Designing an antibody against a Bacillus helix-turn-helix domain

The target is the XRE-family helix-turn-helix domain of a DNA-binding transcriptional regulator from Bacillus.

Target sequence: MGKKRHNLIKARKRKNFTQEQLGALINKQKTVISNWETGYATPALDDAMQIAQILEEDIYNLFSGVEVQENQT

The binder is an antibody Fv, with each chain numbered sequentially.

Starting design: VH: QVQLVQSGAEVKKPGSSVKVSCKASGGTFSNYMLSWVRQAPGQGLEYLGWILALYNAAKYNEKFKGRVTITADKSTSTAYMELSSLRSEDTAVYYCARLMTGFGKEDERVSYWGQGTMVTVSS VL: DVVMTQSPLSLPVTLGQPASISCRSSQSLLDDDGETYLYWFQQRPGQSPRRLIYKVSNRSSGVPDRFSGSGSGTDFTLKISRVEAEDVGVYYCMQANDFPYTFGQGTKLEIK

Modelled complex:
Amino acid sequence: MGKKRHNLIKARKRKNFTQEQLGALINKQKTVISNWETGYATPALDDAMQIAQILEEDIYNLFSGVEVQENQT
Amino acid sequence: QVQLVQSGAEVKKPGSSVKVSCKASGGTFSNYMLSWVRQAPGQGLEYLGWILALYNAAKYNEKFKGRVTITADKSTSTAYMELSSLRSEDTAVYYCARLMTGFGKEDERVSYWGQGTMVTVSS
Amino acid sequence: DVVMTQSPLSLPVTLGQPASISCRSSQSLLDDDGETYLYWFQQRPGQSPRRLIYKVSNRSSGVPDRFSGSGSGTDFTLKISRVEAEDVGVYYCMQANDFPYTFGQGTKLEIK
């Protein structure tokens, strides 16, 4: 069982956000975004919904809690 | 192609405020992350803060907490930096710059600096 | 705040010779997603700065290939393989890993 939320990391990077920039959009520190991405923490529903809206991604794809292997090119 | 043009030099008294503008031409302003950086005469560079123009979301260096406000007006492709409660040590050239990519596009190789705005604070 | 320390602060160089500028950070600039946001800027006399290098080693558009960046962790280097007259100016490193972003003190490059 992987800890990293690879789909979250990929979605953030696809939008060309740093962890700090994404955090700033929802009034969270860089470390909060880092903890969500590394799996050390799970966002509250309100935060997860804001992130999904900003990243234009399905909330389940971002925060399922299941590690998803992405085919990288 | 992209050009950042700043407002003209200002002479201000201590305790007053200054608002420096930075107009972008070319490119897509709403995708910009714009930085504000200052340089006191004969000194190095100091970072003030940035703005993500599309979201009107800004972050400020704690050194200037409560004194700096950064905003953007997408309809005129112009960003603003306002510094209040001016002190003599705020005398500097103030730059706006696109130092890092914003979002929506992977154009990391390109950066731009405004020409600078001299702000002189004297009694 | 992350302190960025440049060395040397003054760098006289003979035309055509290589130059090397060191930049050290007070803490590691490696983020947990593998990114290092270390930048180099050049400020020619009387001009605005311009970015030379982004993310340690990537040249900005229009920057000659005689400029190169390297390093990791806390130690970073800007190299100029053959100094030209137009390279006179002050060079700054900057980290953007931890806000507020901070610059080194600058290195003044002169032709001797």

The site spans several helices and their connecting loops. It offers basic side chains (R12, K13, K30), an acidic E20, polar groups such as Q19 and S34, and a hydrophobic patch around F17 and L25. Antibody residues are always marked heavy or light, and unmarked residues are the target's. Each variant is compared with the parent, the best design so far. Nothing here is measured: structures and outcomes alike are predictions.

1. Problem: Light D32 hydrogen-bonds to Q19 and S34, while light Y101 rests against E20 and hydrogen-bonds to it. What do light D32E and light Y101R do? Solution: The pair is predicted to be strongly deleterious. No reliable pose emerges, so contacts cannot explain why.

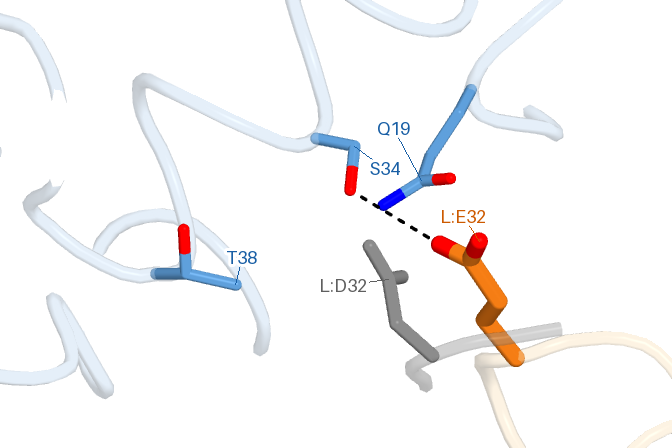
Light D32E is shown with the old side chain gray, the new one orange, and target Q19, S34 and T38 blue. In every panel, a dashed line is a polar contact in that particular model; a bond that most other predictions lack is treated as absent in the text.

2. Problem: Light D33 forms a salt bridge with R12, touches K13 and makes a backbone hydrogen bond to it, but lies near the acidic E37. What if light D33N accompanies light Y101G, which removes the ring beside E20? Solution: This variant is predicted to be highly deleterious. Its placement is uncertain, though losing both a charge and a ring may remove two anchors.

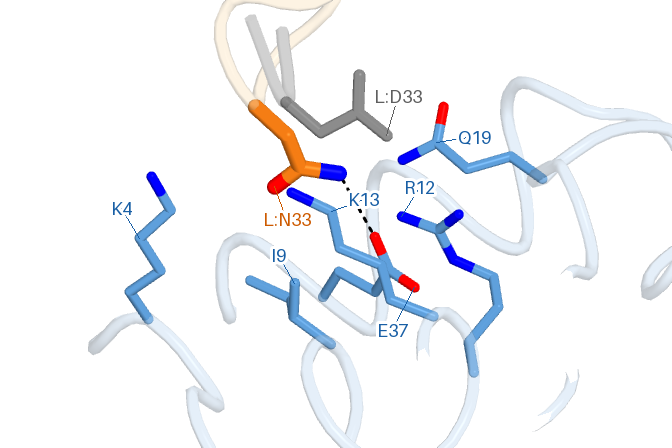
Light D33N appears with target R12, K13 and E37.

3. Problem: Heavy T101 hydrogen-bonds to N16, as light Y101 does to E20. How do heavy T101A and light Y101W fare? Solution: A large deleterious effect is predicted. There is no dependable structure, but both changes remove a hydroxyl, which may cost those bonds.

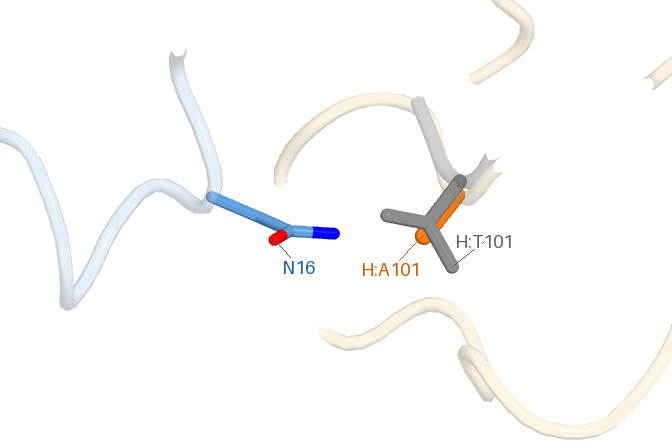
Heavy T101A sits beside target N16.

4. Problem: What about heavy T101V and light D32S, replacing the hydrogen-bond partners of N16 and of Q19 and S34, respectively? Solution: The result is predicted to be neutral, and the parent stays. Valine lies against N16 without the bond, while serine keeps both of its partners. Light position 32 apparently can do without a charge.

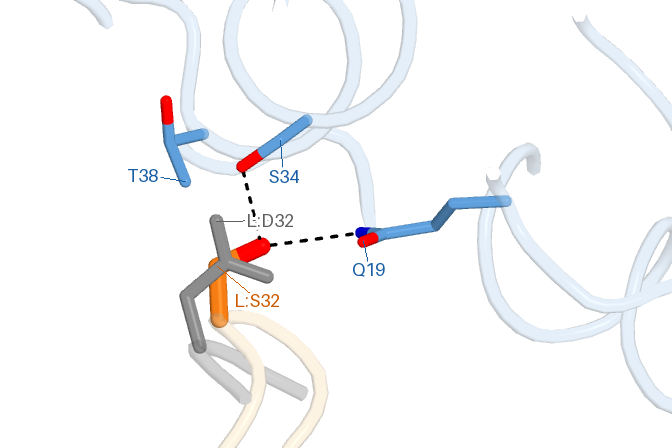
Light D32S is drawn with target Q19, S34 and T38.

5. Problem: Light D33 and light E35 form salt bridges with R12 and K13, respectively. What follows from light D33E with light E35K? Solution: Together they are predicted to be severely deleterious. The pose is unresolved, but a lysine facing K13 plausibly turns attraction into repulsion.

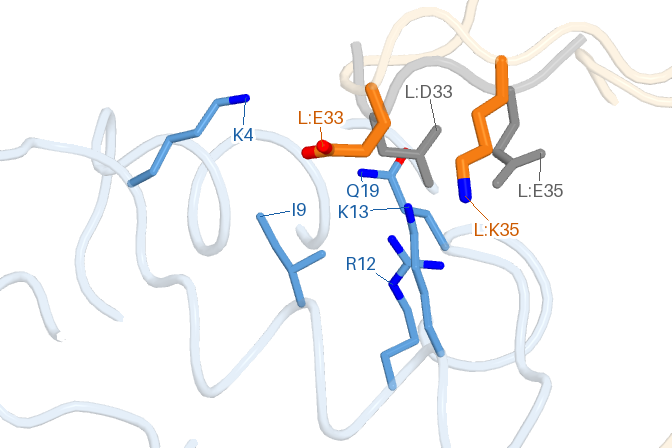
Light D33E and light E35K are laid onto the parent's pose near target R12 and K13.

6. Problem: Heavy K59 makes a salt bridge with E20, and light D32 bonds to Q19 and S34. How do heavy K59Y and light D32T compare? Solution: They are predicted to be deleterious. Threonine keeps both hydrogen bonds, but tyrosine finds no lasting contact, and heavy G104 loses its backbone bond to K15. The missing salt bridge is a likely contributor.

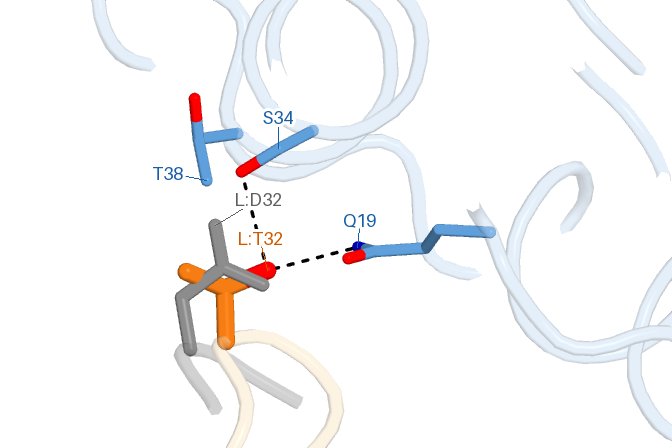
Light D32T appears among target Q19, S34 and T38.

7. Problem: Heavy M33 leans on Q21, and light F99 on E20. What happens with heavy M33L and light F99K? Solution: The prediction is deleterious. Lysine could in principle pair with E20, but without a trustworthy pose the cause stays open.

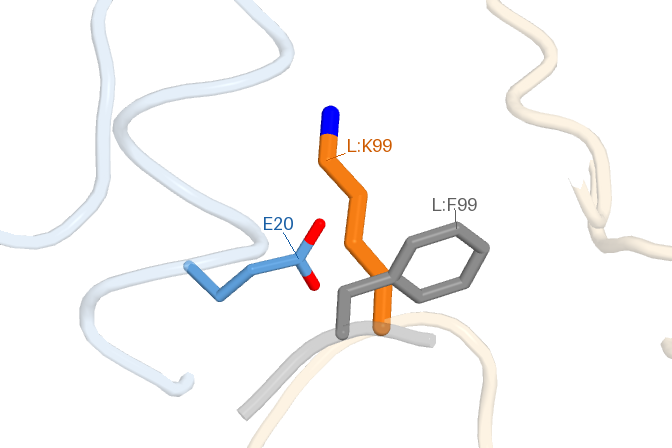
Light F99K is shown beside target E20.

8. Problem: Heavy A57 only grazes L25, while light D32 bonds to Q19 and S34. What do heavy A57K and light D32T bring? Solution: This variant is predicted to be beneficial and becomes the parent. Lysine lies along A24 and L25 and hydrogen-bonds to N27 and the A24 backbone. Threonine keeps both bonds and adds contact with T38. Lysine's long carbon stem and polar tip seem suited to the patch's edge, though either change may contribute.

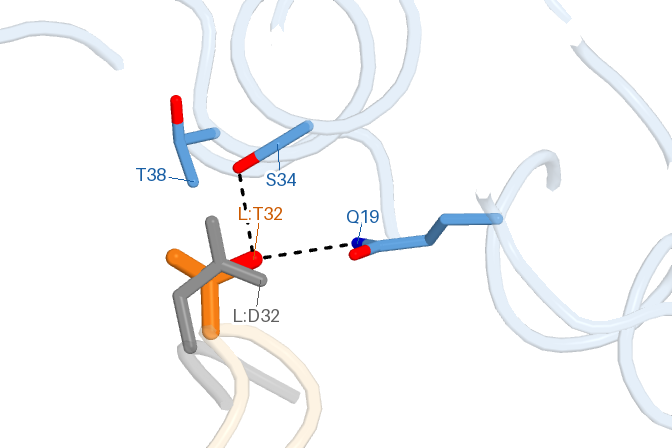
Target Q19, S34 and T38 are drawn around light D32T.

9. Problem: Heavy W50 covers E20, Q21 and A24, and heavy F103 meets F17. What is the effect of heavy W50R with heavy F103S? Solution: It is predicted to be deleterious. Arginine gains a salt bridge with E20 and serine a backbone hydrogen bond to N16, but both rings' packing disappears and heavy K57 lets go of A24. The polar gains probably cannot repay that loss.

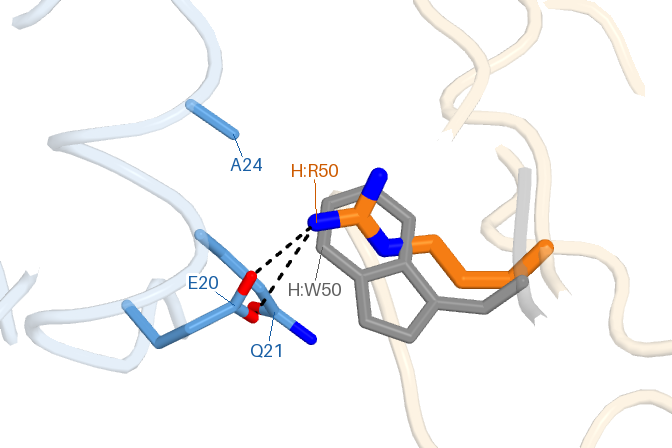
Heavy W50R appears with target E20, Q21 and A24.

10. Problem: Light D33 pairs with R12, and light F99 touches E20. Where do light D33Y and light F99R lead? Solution: A deleterious effect is predicted. Tyrosine reaches K4, I9, E37 and T38, and arginine forms a salt bridge with E20. However, the R12 bridge goes and heavy Y55 leaves F17, losses that may outweigh the new contacts.

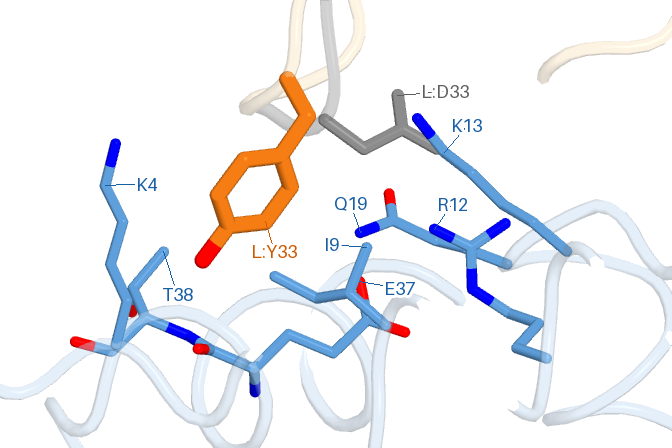
Light D33Y is shown among target K4, I9, R12, E37 and T38.

11. Problem: Heavy W50 and heavy K57 both contact A24, and the lysine also bonds to N27. What do heavy W50Q and heavy K57I do? Solution: They are predicted to be strongly deleterious. No clear pose results. Glutamine lacks the broad ring and isoleucine the polar tip, which could loosen this edge.

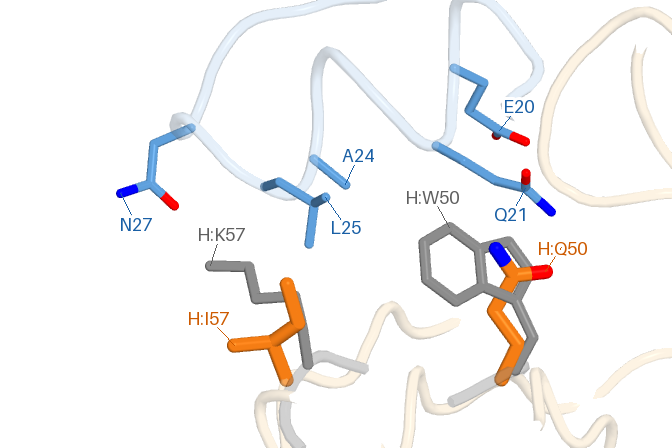
Heavy W50Q and heavy K57I are overlaid on the parent's pose by target E20, Q21, A24, L25 and N27.

12. Problem: In this parent, heavy G104 makes a backbone hydrogen bond to N16, and light D33 pairs with R12. What about heavy G104S and light D33E? Solution: The variant is predicted to be neutral and is not kept. Serine only brushes N16, while glutamate switches its salt bridge to K4 and touches I9 and K13. Light D31 loses K30, but new contacts form with N16, Q21 and I54, so gains and losses may cancel.

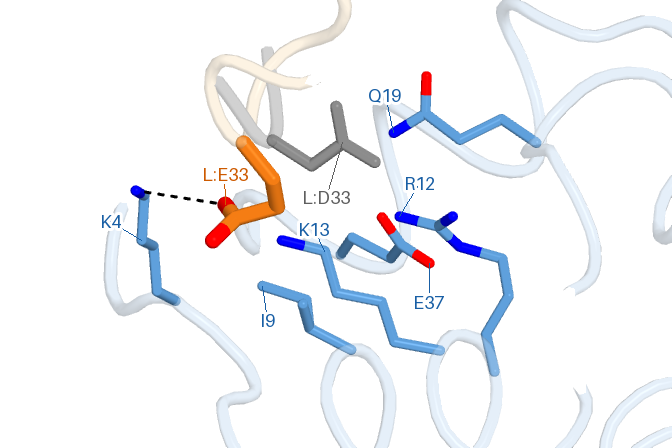
Light D33E is drawn with target K4, I9, R12 and K13.

13. Problem: Heavy W50 spans E20, Q21 and A24, and light T32 bonds to Q19 and S34. How do heavy W50L and light T32V fare? Solution: The prediction is sharply deleterious, with no settled pose. Valine resembles threonine in shape but lacks its hydroxyl, and leucine is smaller than tryptophan. Either difference could matter.

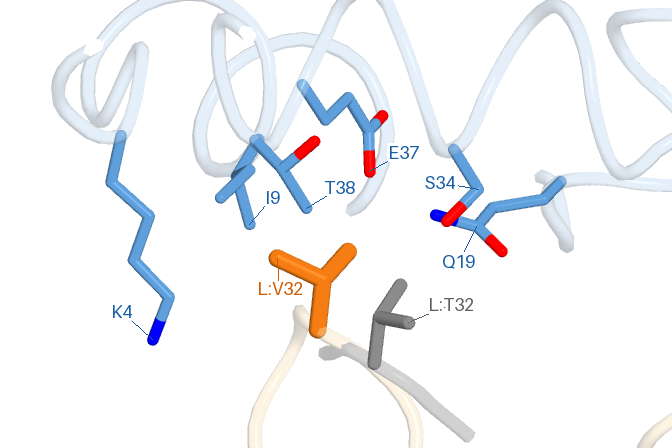
Light T32V appears near target Q19, S34 and T38.

14. Problem: Heavy L52 nestles against Q21 and L25, and light D33 engages R12 and K13. What follows from heavy L52R and light D33K? Solution: This pair is predicted to be highly deleterious. The geometry is uncertain, but positive charge probably suits neither the hydrophobic patch nor the basic one.

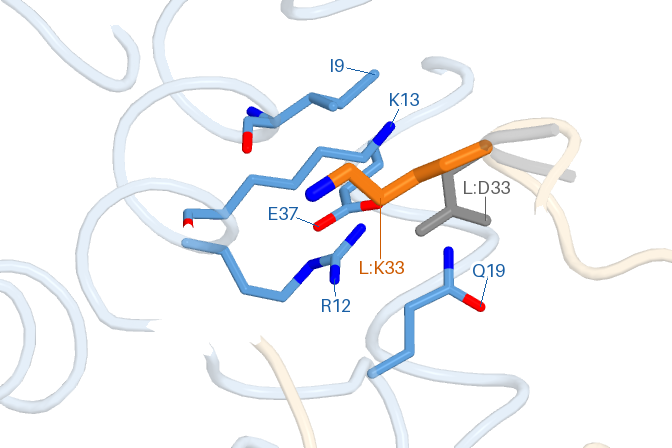
Light D33K is placed on the parent's pose near target R12, K13 and E37.

15. Problem: Heavy K57 contacts A24, L25 and N27, and light D31 forms a salt bridge with K30. What if heavy K57A comes with light D31N? Solution: The combination is predicted to be deleterious. Alanine scarcely reaches L25, and asparagine trades the salt bridge for a hydrogen bond to Q19. Both losses plausibly count.

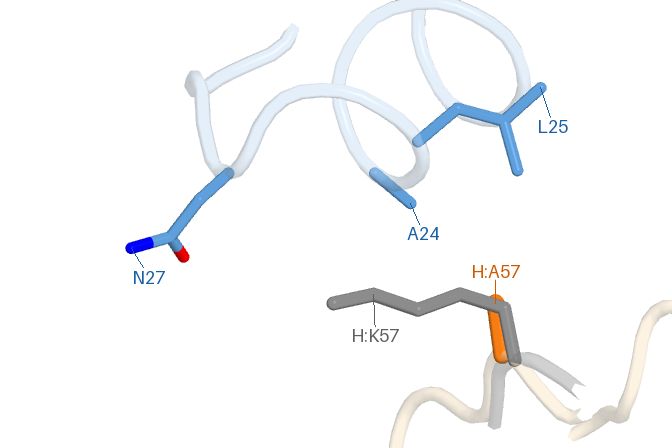
Heavy K57A is shown with target A24, L25 and N27.

16. Problem: Heavy K105 has no persistent target contact, while light Y101 bonds to E20. What do heavy K105W and light Y101R produce? Solution: A strongly deleterious outcome is predicted. Tryptophan skims N16, arginine forms a salt bridge with E20, and heavy Y55 loses F17. Every variant replacing light Y101 fares badly, hinting that its ring and hydroxyl fit specifically, although it is never changed alone.

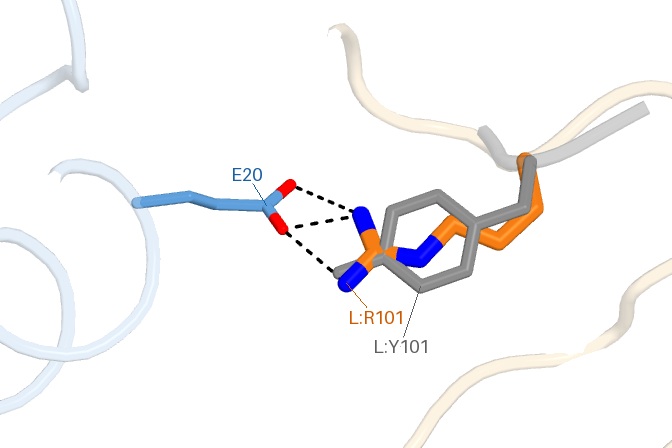
Light Y101R sits next to target E20.

17. Problem: Heavy G102 lightly contacts K15, N16 and Q21, and light N97 makes a backbone hydrogen bond to K30. What about heavy G102T and light N97Q? Solution: They are predicted to be severely deleterious. The K30 bond survives, threonine still grazes K15 and N16, and light Y37 loses T18. These small shifts explain little, so perhaps the heavy loop needs glycine's flexibility.

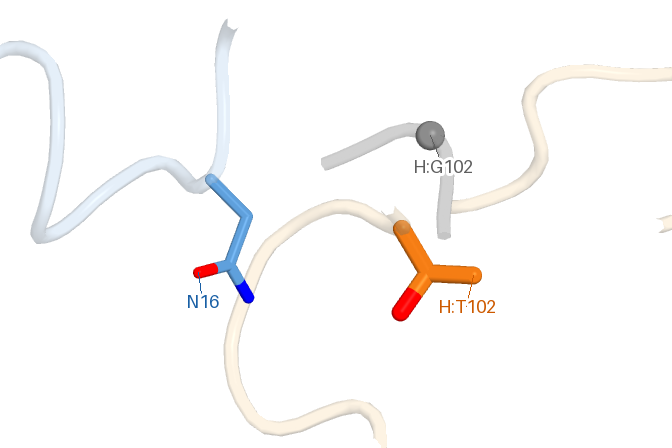
Heavy G102T is drawn beside target N16.

18. Problem: Heavy L52 touches Q21 and L25, and heavy F103 touches F17. How do heavy L52M and heavy F103L fare? Solution: The pair is predicted to be strongly beneficial and is carried forward. Methionine keeps both contacts and adds F17, while leucine holds F17 and bonds backbone to backbone with K15. Heavy Y55 gains I54 and light Y101 bonds to Q21, though heavy K57 loses A24 and light T32 loses T38. A closer fit around F17 is the likely reason, with neither change isolated.

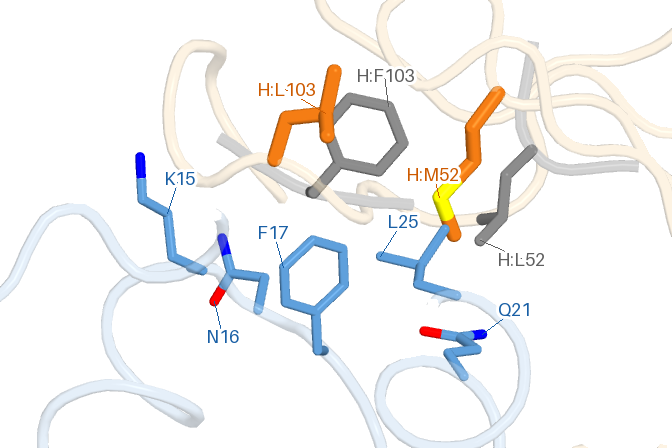
Heavy L52M and heavy F103L appear with target K15, N16, F17, Q21 and L25.

The best design is variant 18, which carries heavy L52M, heavy A57K, heavy F103L and light D32T and is predicted to be far better than the start.

Final design: VH: QVQLVQSGAEVKKPGSSVKVSCKASGGTFSNYMLSWVRQAPGQGLEYLGWIMALYNKAKYNEKFKGRVTITADKSTSTAYMELSSLRSEDTAVYYCARLMTGLGKEDERVSYWGQGTMVTVSS VL: DVVMTQSPLSLPVTLGQPASISCRSSQSLLDTDGETYLYWFQQRPGQSPRRLIYKVSNRSSGVPDRFSGSGSGTDFTLKISRVEAEDVGVYYCMQANDFPYTFGQGTKLEIK

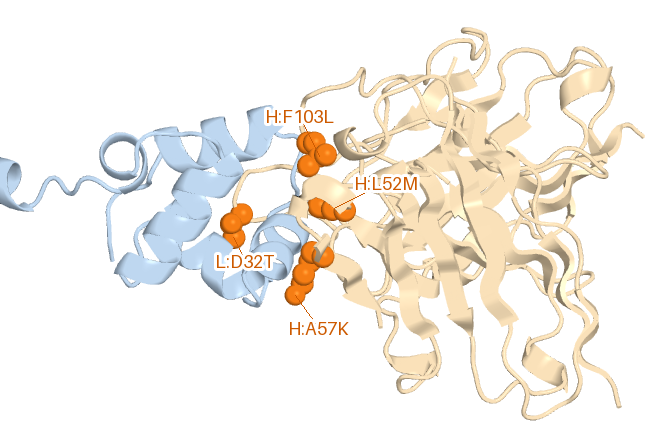
The final complex shows the target in pale blue, the binder in pale orange and the changed side chains as orange spheres.

What does this target want from a binder? The predictions favor hydrophobic cover over F17, Q21, A24 and L25, supplied by heavy M33, heavy W50, heavy M52, heavy Y55 and heavy L103. At the rim, they favor a long side chain with a polar tip, as heavy K57 offers to N27.

They also favor matched charges: light D33 and light E35 facing R12 and K13, light D31 and light D98 facing K30, and heavy K59 facing E20. Light F99 and light Y101 add rings against E20, and a small hydrogen-bonding residue at light position 32 suits Q19 and S34.

Because the changes come in pairs, single-position lessons remain inferences. Still, the predictions argue against replacing light Y101, heavy W50 or heavy G102, putting positive charge opposite R12 and K13, or giving up aromatic packing for a salt bridge to E20.